Designing a nanobody against S-adenosylmethionine decarboxylase

The target is S-adenosylmethionine decarboxylase from unclassified Alphaproteobacteria: MRNTLFPLDDVKKTFDYKKFEKEYFDLKSWGMQTSIDLKKCNPKITKSYNHLKQYLFDLCDIIEMTRFGEPTIITFGEADNVLGYSMTQFIETSLISGHFADETNSAFIDIFSCKVYDPMKAAIFTKTYFESQSCAIGVTFRD

The starting nanobody, numbered sequentially along its chain, is: DVQLVESGGGLVQPGGSLRLSCAASESIASYVLLAWYRQGPGEQRELVAVIVGEKSTDYADSVKGRFTISRDNAKNMVYLLMSNLRPEDTAVYYCNRLNREPWGQGTQVTVSS

Co-folded model of the target and the binder:
């Protein structure tokens, strides 16, 4: 079985956060994770430590999460095809993580929280922040 | 709570232009994300344009190349410059912090010959 992220442009046509939040609580979910894949980001942003740090601050504000401690943002990968920044930001309700692939200007970001948040708001912000040409999103309720 | 008040709508012929304005009741400098939405008769609100920070923007496919969102933090204003307007752009336009209550009254744009 394969879980597939879906194009943000398709998902946002029918997404209703009030219905999403109700479903989250009706299912008695423990938490949720949003996976966001970006293609063809602006490398001036994805290759910038300061822009990534600011992204994490702004993302937490957008989804109303409180950061716990400072983010970790470090260069990972010795091979050209995996080289780029990796990042983590603990939040009081779990964590945010991601990896930026320099070769393709791709980004792979996960937002895990035991507190419900608006995944559409997160994805729209993320796509726009990195000036990406395409965004795919997946959401998983955790129990 | 910040209030966002839309203005600048009106009746315009196809191919015409309008600039919508959104005035904030307090400083918007700290608002990372601002957006324009629109709602046609009997339709759901649709995200039209978003600006993140000072310069990063994105648009609905139906308006790319014709609409431009901008912000002026010194004047506490958000703008939507609409050009080459089409009848399907007829809607009430709203400015918002991305699907966040409360919504303003909006400003009506009508594109008709």
């Amino acid at each position: 079985m394969r879980n597939t992220l879906f194009p943000l442009d398709d998902v946002k046509k029918t997404f209703d956060y009030k219905k999403f939040e109700k479903e989250y609580f009706d299912l008695k979910s423990w938490g949720m994770q949003t996976s966001i894949d970006l293609k063809k980001c602006n490398p001036k942003i994805t290759k910038s430590y300061n822009h990534l740090k600011q992204y994490l601050f702004d993302l937490c504000d957008i989804i109303e999460m409180t950061r716990f401690g400072e983010p970790t943002i470090i260069t990972f990968g010795e091979a050209d095809n995996v080289l780029g920044y990796s990042m983590t930001q603990f939040i009081e309700t779990s964590l945010i993580s991601g990896h930026f692939a320099d070769e393709t200007n791709s980004a792979f970001i996960d937002i895990f929280s035991c507190k419900v948040y608006d995944p559409m708001k997160a994805a729209i912000f993320t796509k726009t922040y990195f000036e990406s040409q395409s965004c795919a999103i997946g959401v998983t309720f955790r129990d | 709570d910040v209030q966002l008040v839309e203005s600048g709508g009106g009746l315009v012929q196809p191919g015409g232009s309008l600039r919508l304005s959104c005035a904030a009741s307090e400083s918007i400098a700290s608002y990372v994300l601002l957006a324009w939405y629109r709602q046609g008769p009997g339709e759901q609100r649709e995200l039209v344009a978003v600006i993140v920070g000072e310069k990063s923007t994105d648009y609905a496919d139906s308006v790319k190349g014709r609409f431009t969102i901008s912000r002026d933090n010194a004047k506490n204003m958000v703008y939507l410059l609409m050009s080459n307007l089409r009848p399907e752009d007829t809607a009430v336009y709203y400015c918002n912090r991305l699907n966040r209550e409360p919504w303003g009254q909006g400003t009506q744009v009508t594109v008709s010959s």

All structures and effects described here are predictions from a structural model, plausible but untested by experiment.

Consider the binder swaps L33S, V50K and S56D. Relative to the starting design, our template for now, predicted affinity is lowered. In the template, L33 in CDR1 rests against the target's I62 and F125. In CDR2, V50 and S56 touch target T128, and S56 hydrogen-bonds to target E131. The variant cannot be placed reliably on the target. Lost nonpolar contact or an aspartate facing E131 could be responsible, but the swaps cannot be separated.

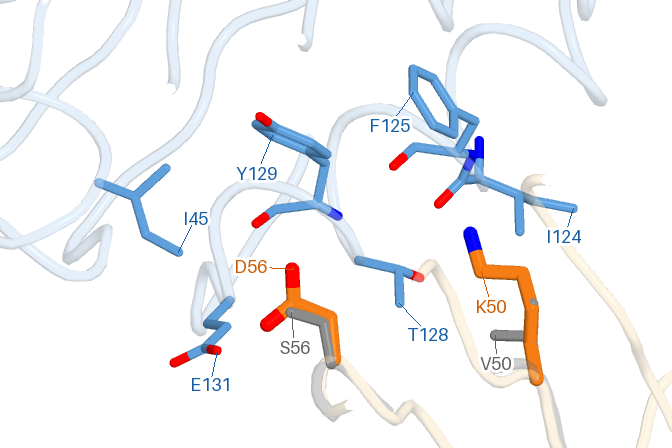
V50K and S56D near target T128 and E131, overlaid on the earlier pose, with old side chains gray, new ones orange and target residues blue. The close-ups each come from a single predicted structure, whose polar contacts are dashed; the text counts only contacts that most of the models share.

If E54N and L98I are applied to the binder, predicted binding goes up. Position 54 in CDR2 has no lasting contact before or after. In CDR3, I98 keeps the leucine's contacts with target K121 and I124 and adds a backbone hydrogen bond to K121. Binder V50 now reaches target I124, while binder N99 meets target Y17 and hydrogen-bonds to D118. The branched isoleucine may seat the loop better, though either swap could contribute. This design becomes the template.

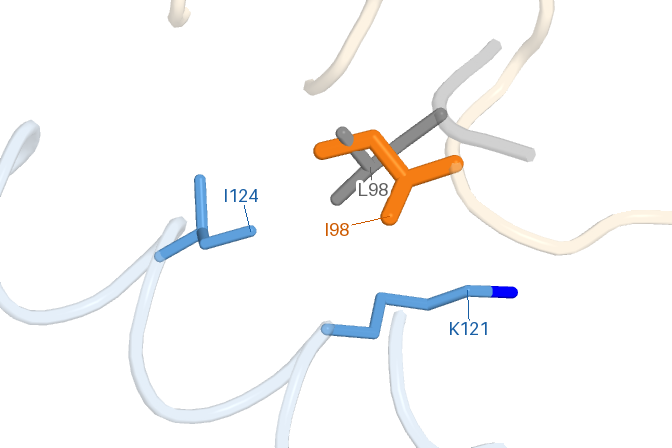
L98I beside target K121 and I124.

In the next design, V32L and D58A render the binder far less sticky in the model. In the template, CDR1 residue V32 lies against the target's D58, I62 and F125, and the binder's own D58, in CDR2, forms a salt bridge with target K127. Alanine cannot make that bridge, and leucine may fit poorly. The variant has no dependable pose to show which matters more.

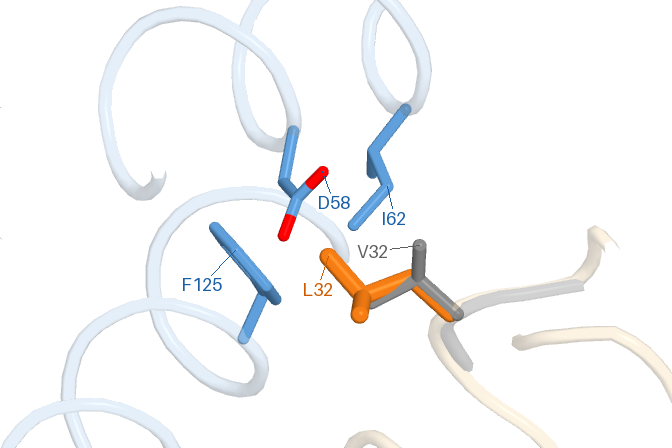
V32L overlaid on the earlier pose, with target D58, I62 and F125.

Predicted binding after the binder swap D58W deteriorates sharply. Tryptophan replaces the charge that pairs with target K127 with a bulky neutral ring, and the model finds no convincing arrangement. Both designs that remove this aspartate fare very badly, which suggests that the salt bridge matters.

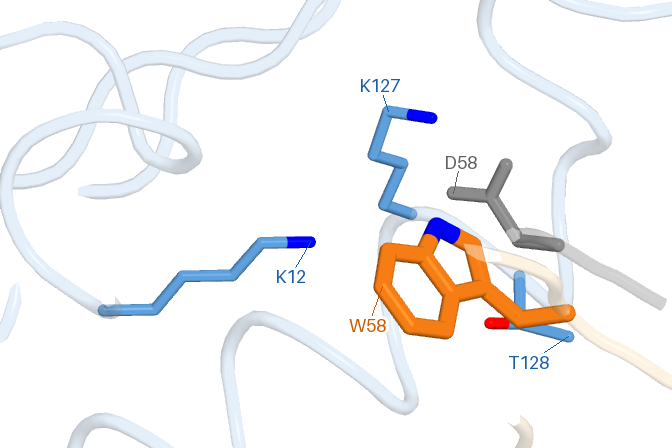
D58W with target K12, K127 and T128.

Consider N99R in CDR3. Predicted affinity is greatly lowered. The template's asparagine touches target Y17 and hydrogen-bonds to target D118. Arginine might seem a natural partner for that aspartate, but the binder's placement becomes uncertain. Perhaps the long, positive side chain cannot be accommodated here.

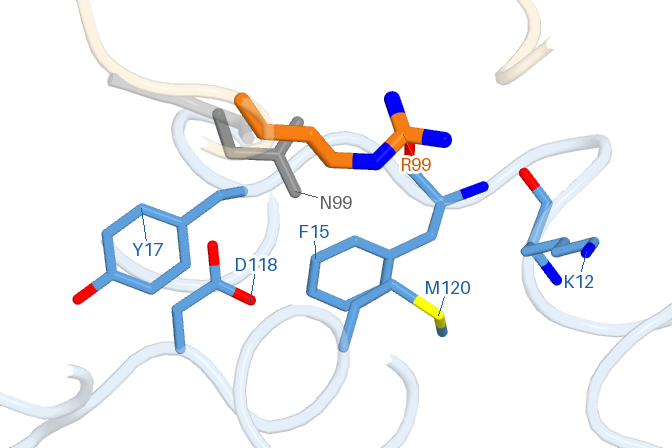
N99R overlaid on the earlier pose, near target Y17 and D118.

If S30R, V32I and R100E are applied, predicted binding goes up a great deal. Position 30 in CDR1 has no steady partner either way. I32 still touches target D58 and I62, trading F125 for target D61. In CDR3, R100 pairs with target E64 but sits near the like charge of target K121, whereas E100 forms a salt bridge with K121 itself. Turning repulsion into attraction is a plausible explanation, although no swap is tested alone. Binder N99 loses touch with target Y17. All three swaps enter the template.

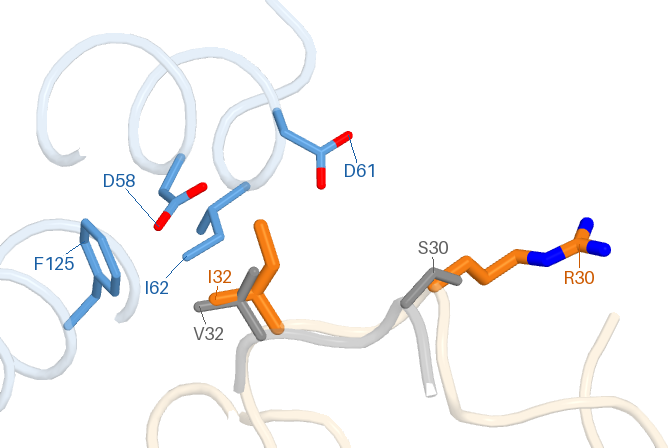
V32I and S30R with target D58, D61, I62 and F125.

Together, L33M and T57I render the binder less sticky in the model. L33 now lies against target I62, K121 and F125, and methionine exchanges K121 for I124. Position 57 in CDR2 only grazes target T128, as threonine or isoleucine. Next to it, binder S56 loses its hydrogen bond to target E131, which may account for the decline. The template is unchanged.

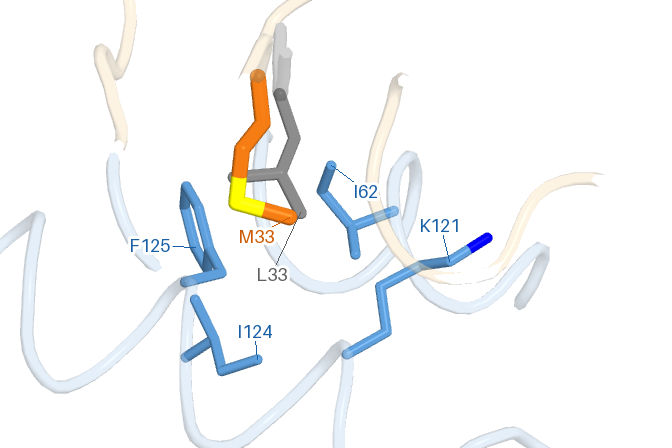
L33M among target I62, K121, I124 and F125.

Predicted binding after K55G improves. Neither residue has a steady contact from this CDR2 position, but the neighbors change. Binder V52 and N54 both settle against target Y129, and N54 hydrogen-bonds to its backbone. Glycine allows backbone angles that other residues disfavor, so it probably lets the loop approach more closely. We carry G55 into the template.

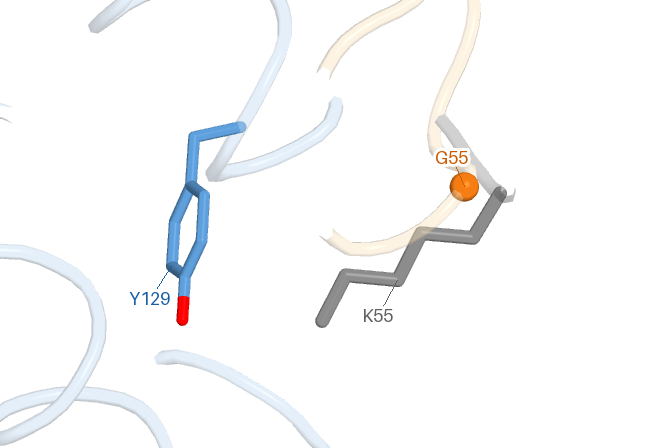
K55G near target Y129.

Consider V52F in CDR2. Relative to the template, predicted affinity is greatly lowered. Valine nestles among target F125, T128 and Y129, while the phenylalanine variant has no reliable pose. Aromatic neighbors do not guarantee room for another ring, and this space is probably too small.

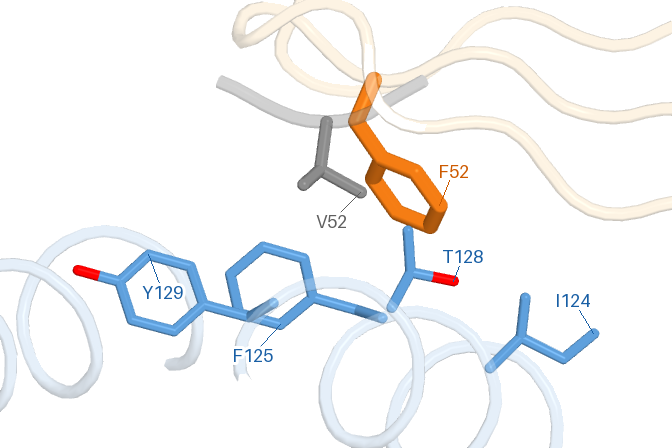
V52F with target I124, F125, T128 and Y129.

If L33W is applied, predicted binding goes down. Tryptophan keeps target I62 and F125 and trades K121 for I124. Binder V50 and I98 both lose I124, with I98 picking up target I62. The large ring seems to gain its contact at its neighbors' expense, and the template keeps leucine.

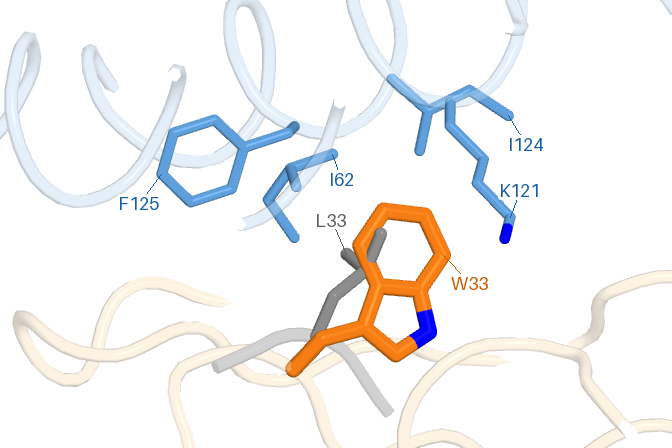
L33W among target I62, K121, I124 and F125.

The swaps R30L, S56N and I98R render the binder far less sticky in the model. In the template, R30 only brushes target D61, S56 touches target T128 and Y129 and hydrogen-bonds to E131, and I98 lies against target K121 and I124. The variant cannot be positioned with confidence. Arginine beside K121 could bring repulsion, and asparagine could disturb the serine's bond, but neither effect is isolated.

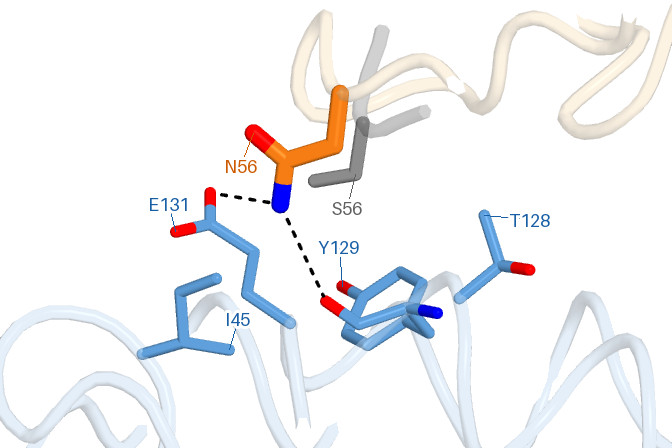
S56N with target I45, T128, Y129 and E131.

Predicted binding after I32M remains comparable. Methionine retains the contacts with target D58 and I62 and gives up target D61, which therefore seems dispensable. This position evidently tolerates another nonpolar side chain of similar size. The template keeps I32.

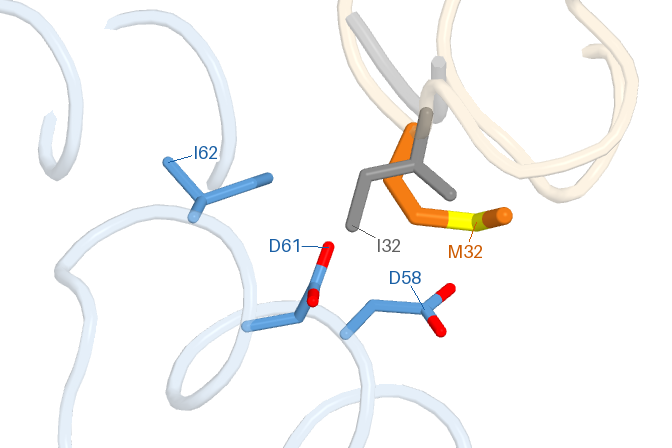
I32M beside target D58, D61 and I62.

Consider L33K with S56P. Predicted affinity is greatly lowered, and no trustworthy pose emerges. Lysine brings a positive charge to where leucine touches target I62, K121 and F125. Proline removes the hydroxyl available to target E131 and constrains the CDR2 backbone. Either could be costly.

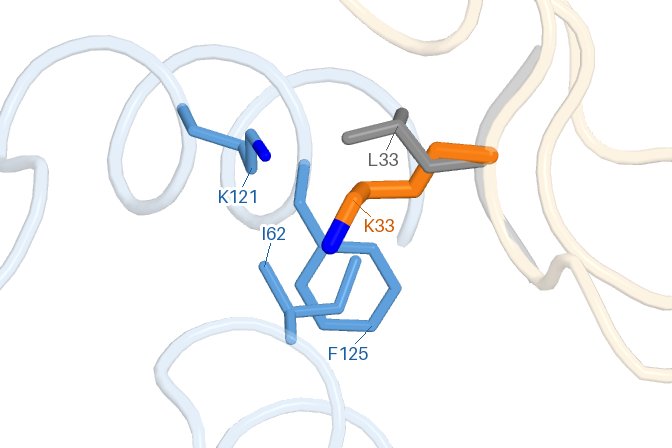
L33K overlaid on the earlier pose, with target I62, K121 and F125.

If N54Y and S56K are applied, predicted binding goes down. Y54 still touches target Y129, but hydrogen-bonds to target D58 instead of the Y129 backbone. K56 stays against target Y129 and E131, yet loses T128 and the hydrogen bond, and forms no salt bridge despite its charge. Binder I32 regains target F125, while V50 loses T128 and V52 loses Y129. The longer side chains may push CDR2 out of its close fit.

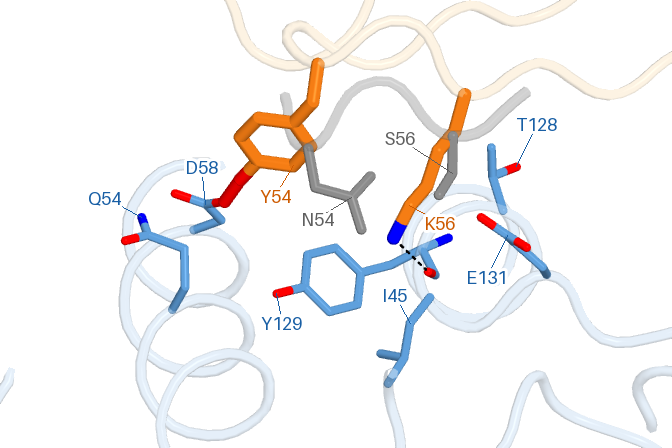
S56K and N54Y with target D58, T128, Y129 and E131.

In the model, L33E renders the binder about as sticky as the template. Glutamate keeps target I62 but loses K121 and F125. Elsewhere, binder I32 takes up F125, and S56 trades its contact with target T128 for a hydrogen bond to the Y129 backbone, while V50 loses target I124. These shifts may cancel out, so position 33 need not be strictly nonpolar. The template stays as it is.

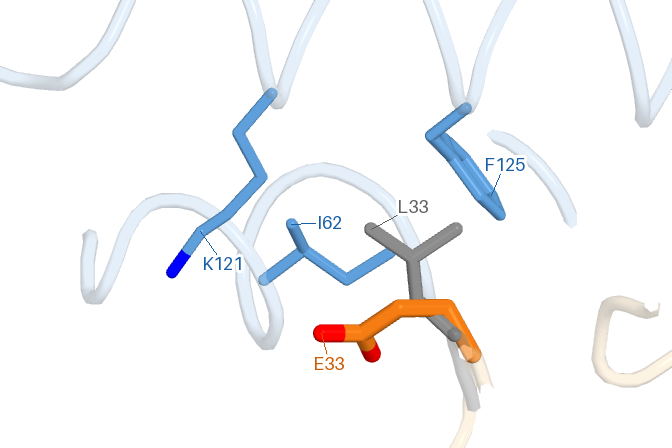
L33E with target I62, K121 and F125.

Predicted binding after L33M and N99D improves. M33 keeps the leucine's contacts with target I62, K121 and F125 and adds I124. N99 by now only skims target F15, D118 and M120, and D99 has no steady partner. Binder I32 gains target F125, E100 lies closer against target K121, and S56 leaves target T128 while bonding to the Y129 backbone. Flexible methionine may fill its site well, but it fared worse alongside T57I in an earlier template, so it cannot take the credit alone. Both swaps are kept.

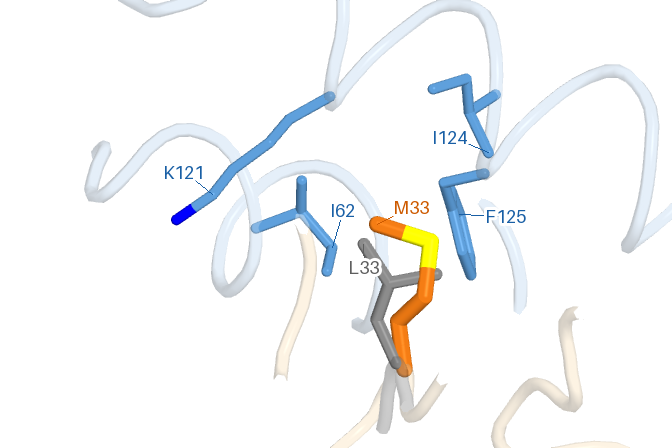
L33M with target I62, K121, I124 and F125.

This design is the best overall. It carries S30R, V32I, L33M, E54N, K55G, L98I, N99D and R100E, has a confidently modelled interface, and is predicted to bind far better than the start.

Its sequence is: DVQLVESGGGLVQPGGSLRLSCAASESIARYIMLAWYRQGPGEQRELVAVIVGNGSTDYADSVKGRFTISRDNAKNMVYLLMSNLRPEDTAVYYCNRIDEEPWGQGTQVTVSS

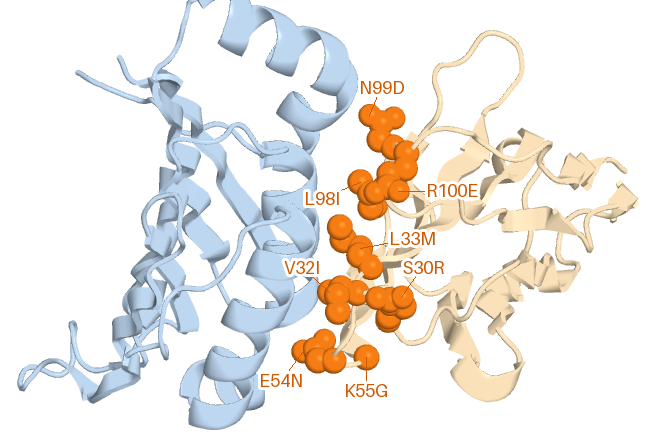
The final complex, with the target pale blue, the binder pale orange and side chains that differ from the start as orange spheres.

The predictions favor a binder that covers the target's helical patch of I62, I124, F125 and T128 with medium-sized nonpolar side chains: isoleucine or methionine at 32, methionine or leucine at 33 (though glutamate is tolerated), leucine at framework position 47, valine at 50 and 52, and isoleucine at 98. In CDR2, they favor glycine at 55 between the small polar N54 and S56, which hydrogen-bond to the target's Y129 backbone and, through S56, to E131. Around the patch, they favor acidic residues facing target lysines, with binder D58 at K127, E100 at K121 and E101 at K18, the last never varied.

The predictions disfavor large rings at binder positions 33, 52 and 58, and arginine at 99. Replacing S56 or adding positive charge near target K121 also looks risky, although that evidence comes only from combined swaps.